The target is the biotin attachment protein.

Target sequence: MAEYTVVLPQYGMGMQDGEIVRWLKQPGDVVNEGDTLVEVEAAKTTVEVPSPVSGTLTRIVAEVGETIDVRAPIAIIETA

Starting nanobody binder, numbered sequentially like the target: QVQLVESGGGLVQAGGSLRLSCAASGYTFGFYTMGWFRQAPGKEREGVAAMILSTDQPLYADSVKGRFTISRDKGKNTVYLQMDSLKPEDTATYYCAAEYLFADEDGGYHWGQGTQVTVSS

All structures and binding effects described here are predicted by computation, and none is an experimental finding.

Binding after L101V+F102Q is predicted to be weaker than that of the starting design, the first incumbent. In the binder's CDR3, L101 lies against target V6, P9 and P52 and pairs its backbone with V7, while F102 covers target Y4, V6, P52 and V53. The variant has no reliable pose. A shorter side chain and a polar one probably cover this hydrophobic patch poorly, though their effects cannot be separated.

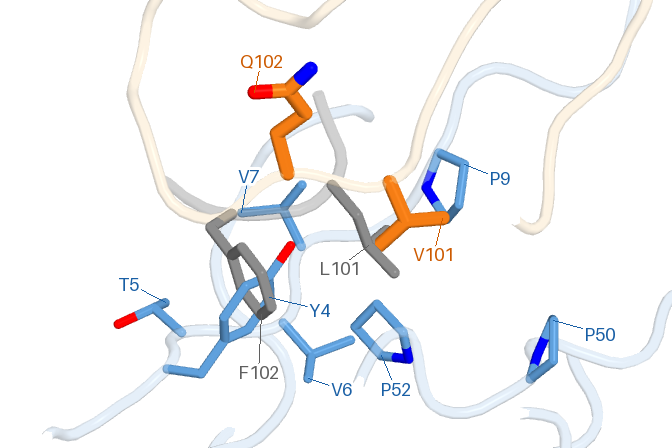
L101V+F102Q near target Y4, V6, P9 and P52, with old side chains gray, new ones orange and target residues blue. Only one of the repeated predictions is pictured each time, with dashes for its possible hydrogen bonds; the discussion ignores those that don't recur across predictions.

F102D+Y109F, also within CDR3, disfavors predicted binding. The first mutation puts a carboxylate where a ring met the target's hydrophobic patch, and the second removes the hydroxyl from Y109, which hydrogen-bonds to target Q10. Either could be costly, and the complex cannot be modelled with confidence.

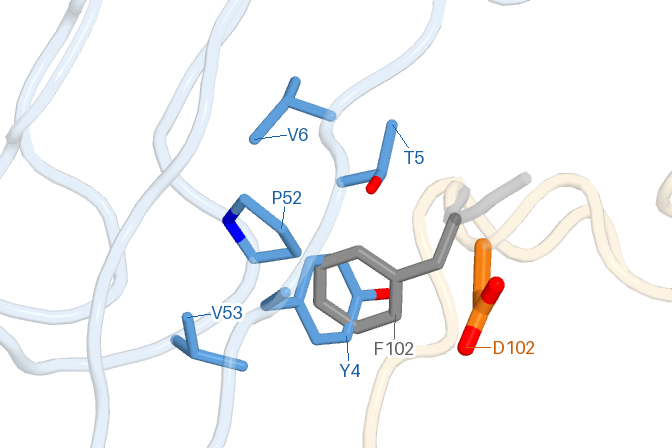
F102D with target Y4, V6, P52 and V53.

G107D may leave the binder about as potent as the incumbent, according to the prediction. Both glycine and aspartate at this CDR3 position only graze target R71, so the added charge forms no salt bridge. The mutation is not kept.

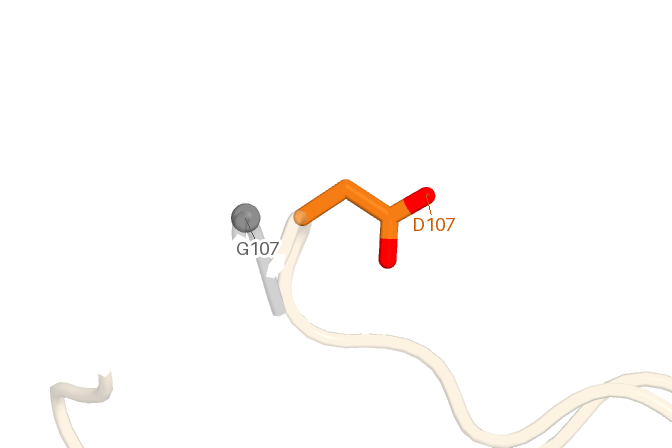
G107D, with no target residue close enough to be drawn.

Should S54T+E99D be adopted, the target is expected to be held more weakly. S54 in CDR2 only skirts target E33, G34, P50 and S51. E99 in CDR3 is more engaged: it rests on target P9, hydrogen-bonds to the Q10 backbone and forms a salt bridge with R71. Aspartate keeps the charge but may be too short to span these partners. No dependable pose is available to check this.

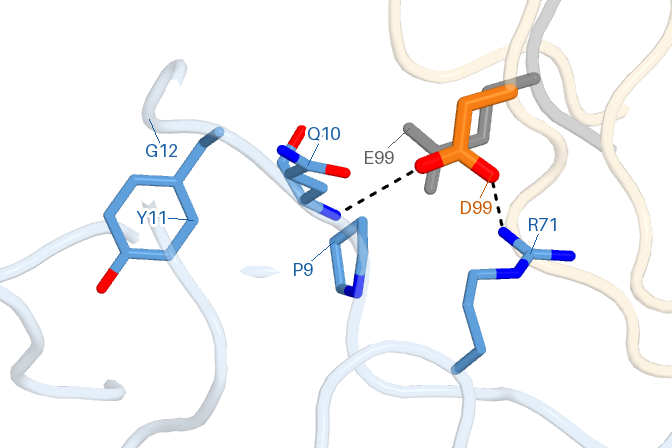
E99D with target P9, Q10, Y11, G12 and R71.

For the E99L+L101I variant, predicted affinity falls relative to the incumbent, and its placement on the target is uncertain. Leucine at binder position 99 cannot reproduce the polar bonds of the glutamate side chain. Isoleucine at 101 stays hydrophobic but branches closer to the backbone, which may alter the fit against target V6, P9 and P52.

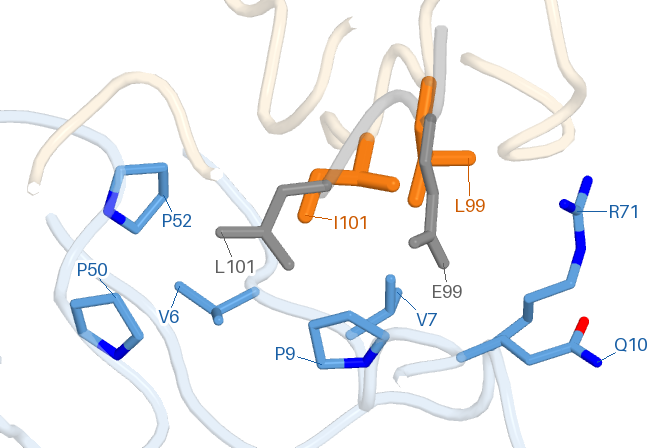
E99L+L101I with target V6, V7, P9, Q10, P52 and R71.

Computationally, the binder carrying E99D+G108D compares unfavorably with the incumbent and again lacks a trustworthy pose. Binder G108 makes only marginal contact with target R71, although replacing a glycine can restrict a loop. E99D is shared with the earlier S54T variant, which casts suspicion on the shortened side chain without isolating it.

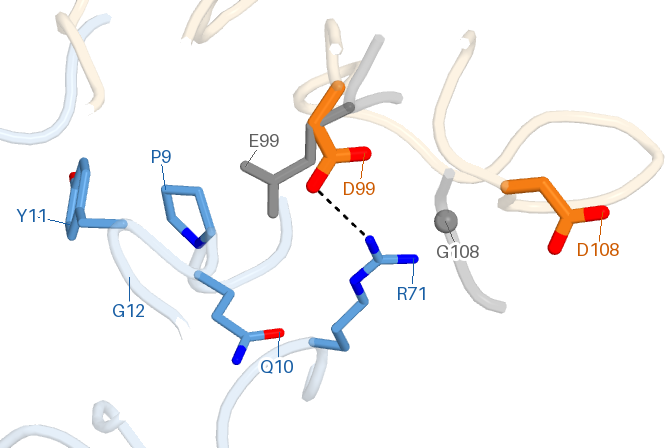
E99D+G108D with target P9, Q10, Y11, G12 and R71.

Binding after Y109D is computed to be weaker. This single mutation replaces the tyrosine that hydrogen-bonds to target Q10, and the binder no longer docks convincingly. Aspartate can accept hydrogen bonds, but presumably lacks the reach and bulk of the tyrosine.

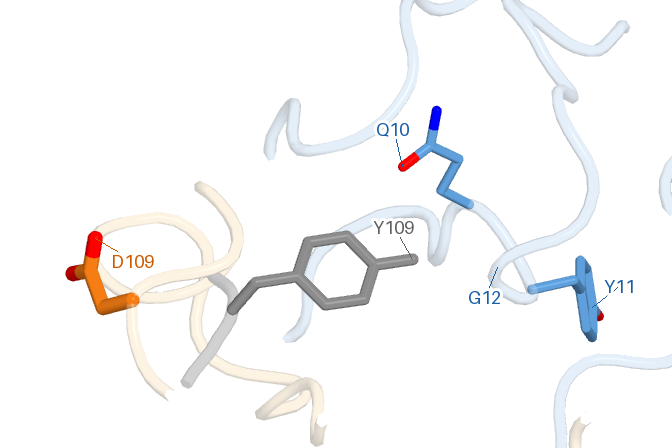
Y109D, overlaid on the incumbent's pose, with target Q10, Y11 and G12.

Y109A at the same site disfavors modelled binding, also without a reliable pose. Alanine offers neither a ring nor a hydrogen-bonding side chain to target Q10. Because it is neutral, the result suggests that losing tyrosine is harmful even without the charge introduced in the previous step.

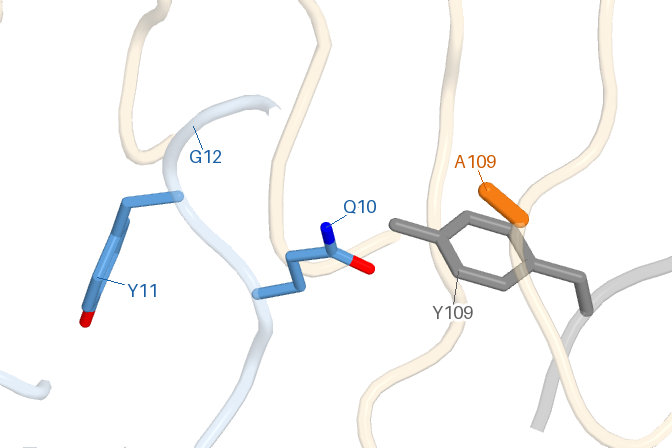
Y109A with target Q10, Y11 and G12.

F29V+E99Q may render the binder more potent, as modelled, and the variant becomes the incumbent. In CDR1, F29 lay against target Y4 and V53, whereas V29 only brushes P52 and V53. Q99 keeps the contact with target P9 and the bond to the Q10 backbone, adds packing on Q10, and exchanges the R71 salt bridge for a hydrogen bond. Elsewhere, binder L101 gains target P50, binder L101 and F102 lose V6, and binder Y32 loses its hydrogen bond to target Y11. Neither mutation can be credited alone, but a negative charge at 99 appears dispensable.

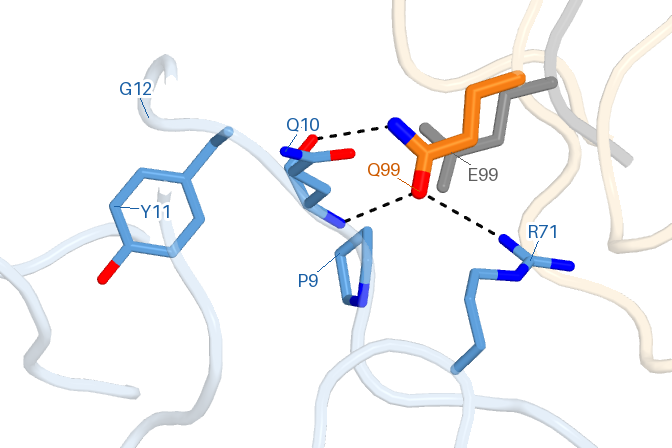
E99Q with target P9, Q10, Y11, G12 and R71.

Should Y32W be adopted, the predicted hold on the target weakens. Y32 in CDR1 sits on target P9 and P50. Tryptophan retains both, extends to Y11 and V47, and hydrogen-bonds to the Q10 backbone. These added contacts do not explain the decline, and they show that a wider footprint need not score a gain in predicted affinity.

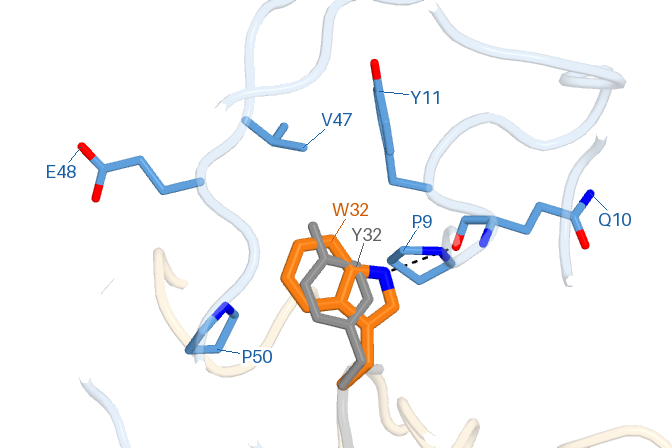
Y32W with target P9, Q10, Y11, V47 and P50.

For the V29T+Y109K variant, computed affinity falls sharply, and no credible pose emerges. Threonine adds a hydroxyl at a binder position that hardly reaches the target. Lysine replaces the tyrosine bonded to target Q10 with a flexible, charged chain. The earlier single mutations at 109 make this the likelier cause, although V29T may contribute.

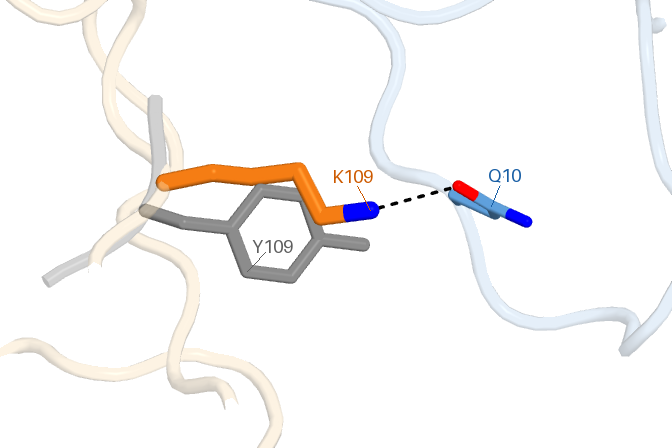
Y109K with target Q10.

In the calculations, the binder carrying Y32H+F102Y binds less well than the incumbent. H32 keeps target P9 and touches Y11 but gives up P50. Y102 preserves the contacts with target Y4 and P52 and the backbone hydrogen bond to R71, while losing V53. Binder Q99 also loses its packing on target P9 and Q10 and its bond to R71, so the cost may partly arise away from the mutated sites.

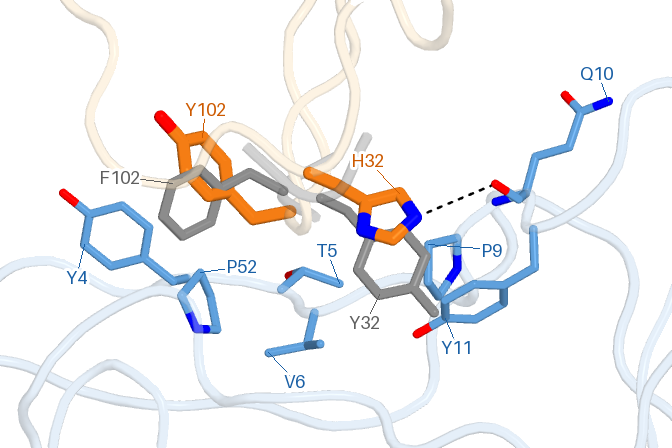
Y32H+F102Y with target Y4, P9, Q10, Y11 and P52.

Binding after Q99I is predicted to be far weaker. Glutamine bonded to both the target's Q10 backbone and R71, whereas isoleucine merely brushes P9, Q10 and Y11. New contacts, from binder Y32 to target V49 and the E48 backbone and from binder F37 to target M13, do not compensate. This isolated mutation supports a need for a polar side chain of suitable reach at 99.

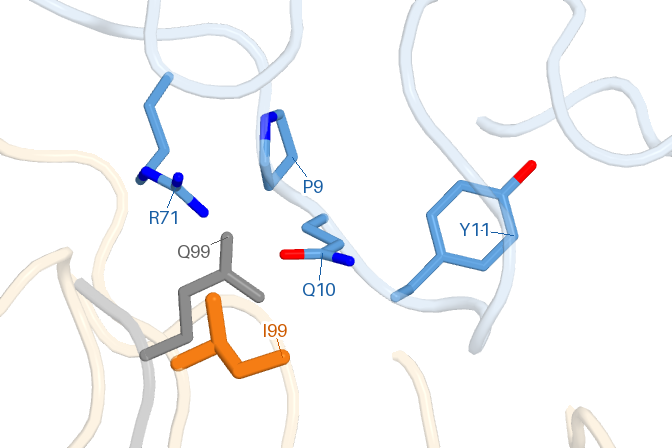
Q99I with target P9, Q10, Y11 and R71.

A50Y+F102Y within the binding region favors predicted binding, and both mutations pass into the new incumbent. A50 in CDR2 scarcely reached target M13; Y50 packs against it and hydrogen-bonds to the G12 backbone. Y102 again keeps target Y4, P52 and R71 but not V53, and binder Y27 gains a hydrogen bond to target Y4. Since F102Y also appeared in a variant that fared worse, Y50 is the more plausible source of the gain, though it is not tested alone.

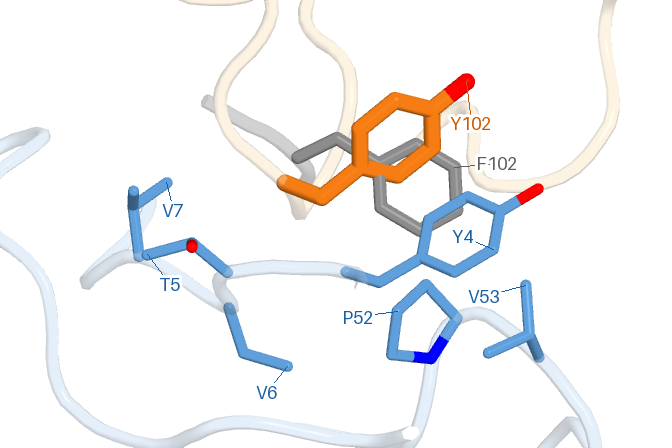
F102Y with target Y4, V6, P52 and V53.

Y100R may make the binder more potent than the incumbent, by prediction, and is carried forward. This CDR3 position hydrogen-bonds to target R71 through its backbone both before and after, so no new side-chain contact explains the gain. The differences lie elsewhere: binder Y50 now packs on target Y11 and bonds to the backbones of Y11 and M13, while binder Y32 loses contact with Y11. An indirect adjustment of the binder's seating is a possible reason.

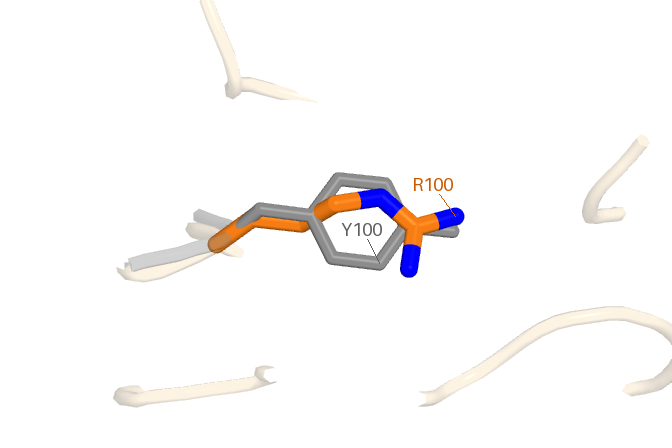
Y100R, with no target residue near enough to be drawn.

Should T33L be adopted, the target is expected to be held much more weakly. T33 in CDR1 is barely in contact with target Q10, and leucine only grazes Q10 and Y11. However, binder Y50 loses its bond to the target's Y11 backbone, and binder Q57 loses its bond to Y11. New packing of binder Q99 on target R71 and binder L101 on target V49 does not offset this. The larger side chain probably disturbs how CDR2 meets Y11.

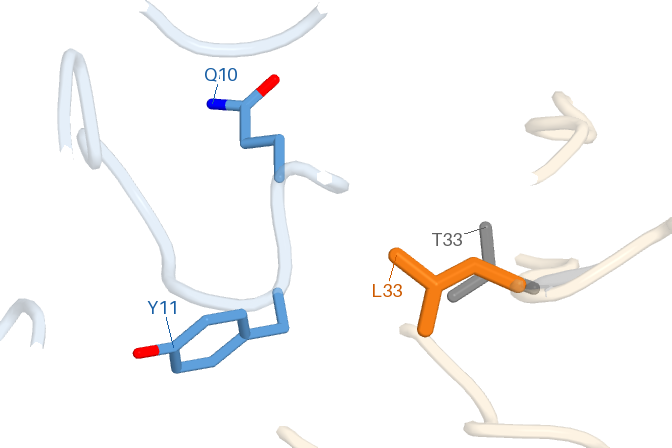
T33L with target Q10 and Y11.

For the Y109Q variant, predicted affinity drops steeply, and the pose becomes unreliable. In the incumbent, Y109 both hydrogen-bonds to target Q10 and packs against R71. Glutamine can form hydrogen bonds but has no ring, which suggests that polarity alone is insufficient here.

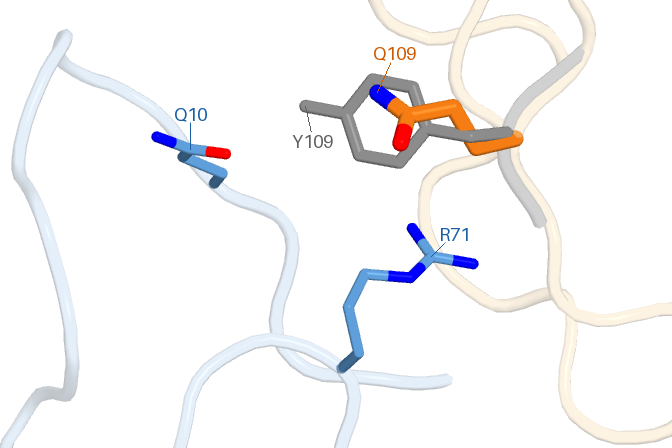
Y109Q, overlaid on the incumbent's pose, with target Q10 and R71.

Computationally, the binder carrying Y50K+Y102W compares very unfavorably with the incumbent and cannot be placed with confidence. Lysine removes the aromatic side chain that engages target Y11 and M13. Tryptophan enlarges the ring lying against target Y4 and P52 and may crowd that site. The share of each mutation is unknown.

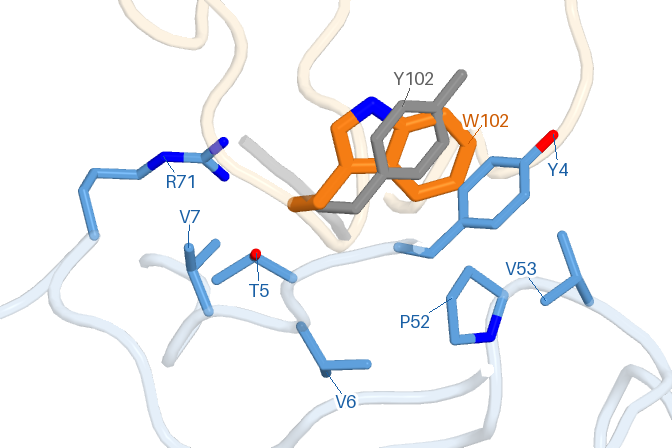
Y102W, overlaid on the incumbent's pose, with target Y4, V6, P52, V53 and R71.

Binding after Q99K+R100L is modelled as far weaker, with no dependable pose. Lysine brings a positive charge to a position that hydrogen-bonds with target R71, so repulsion is plausible. Leucine could in principle keep the backbone bond from position 100 to R71, but it removes the arginine that improved the prediction earlier.

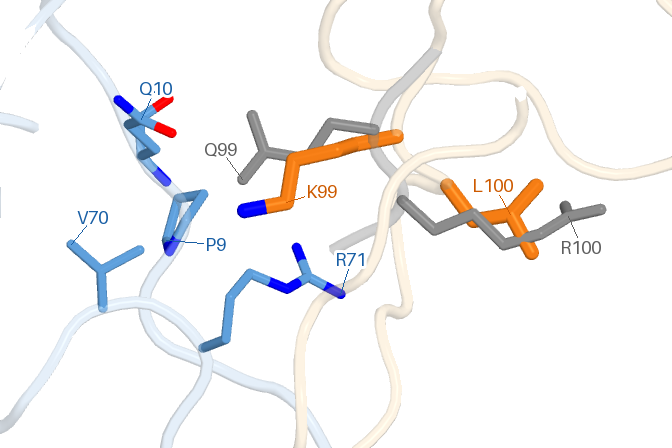
Q99K+R100L, overlaid on the incumbent's pose, with target P9, Q10, V70 and R71.

The best design overall is the incumbent established by Y100R, carrying F29V+A50Y+E99Q+Y100R+F102Y. It is predicted to bind far better than the starting design, and its interface is modelled with confidence.

Final sequence: QVQLVESGGGLVQAGGSLRLSCAASGYTVGFYTMGWFRQAPGKEREGVAYMILSTDQPLYADSVKGRFTISRDKGKNTVYLQMDSLKPEDTATYYCAAQRLYADEDGGYHWGQGTQVTVSS

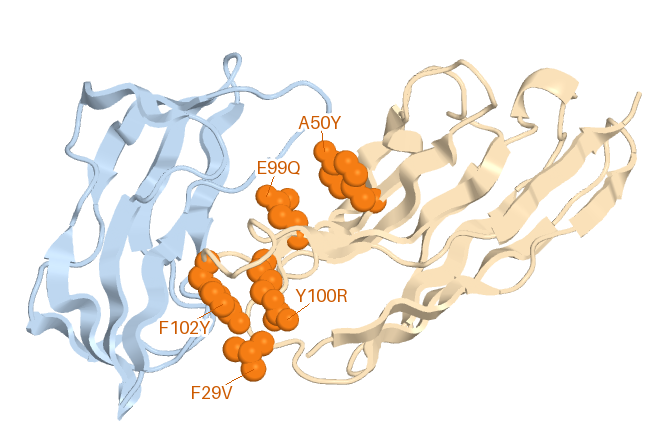
The whole final complex, with the target pale blue, the binder pale orange and side chains that differ from the start as orange spheres.

The predictions favor a CDR3 that pairs its backbone with the target's strand, binder L101 with V7 and binder A103 with T5, while covering the adjacent hydrophobic surface. Leucine at 101 suits target P9, P50 and P52, and phenylalanine or tyrosine at 102 suits target Y4 and P52. Other residues at these positions fare worse, although only paired mutations test them. In CDR1, tyrosine at 32 is preferred to tryptophan against target P9 and P50, and Y27 adds a hydrogen bond to target Y4.

Around target Q10 and R71, the predictions favor a polar side chain of glutamine's length at binder position 99 and tyrosine at 109. Binder positions 100, 102 and 107 bond to R71 through their backbones, and arginine is preferred to tyrosine at 100 for reasons that appear indirect. The target's Y11 to M13 loop is engaged by CDR2, with Y50 supplying packing and hydrogen bonds and I52, Q57 and L59 surrounding Y11. The changes to avoid, on these predictions, are replacing binder Y109, enlarging T33 to leucine, and placing a hydrophobic side chain at 99, and probably also a shorter or positively charged one.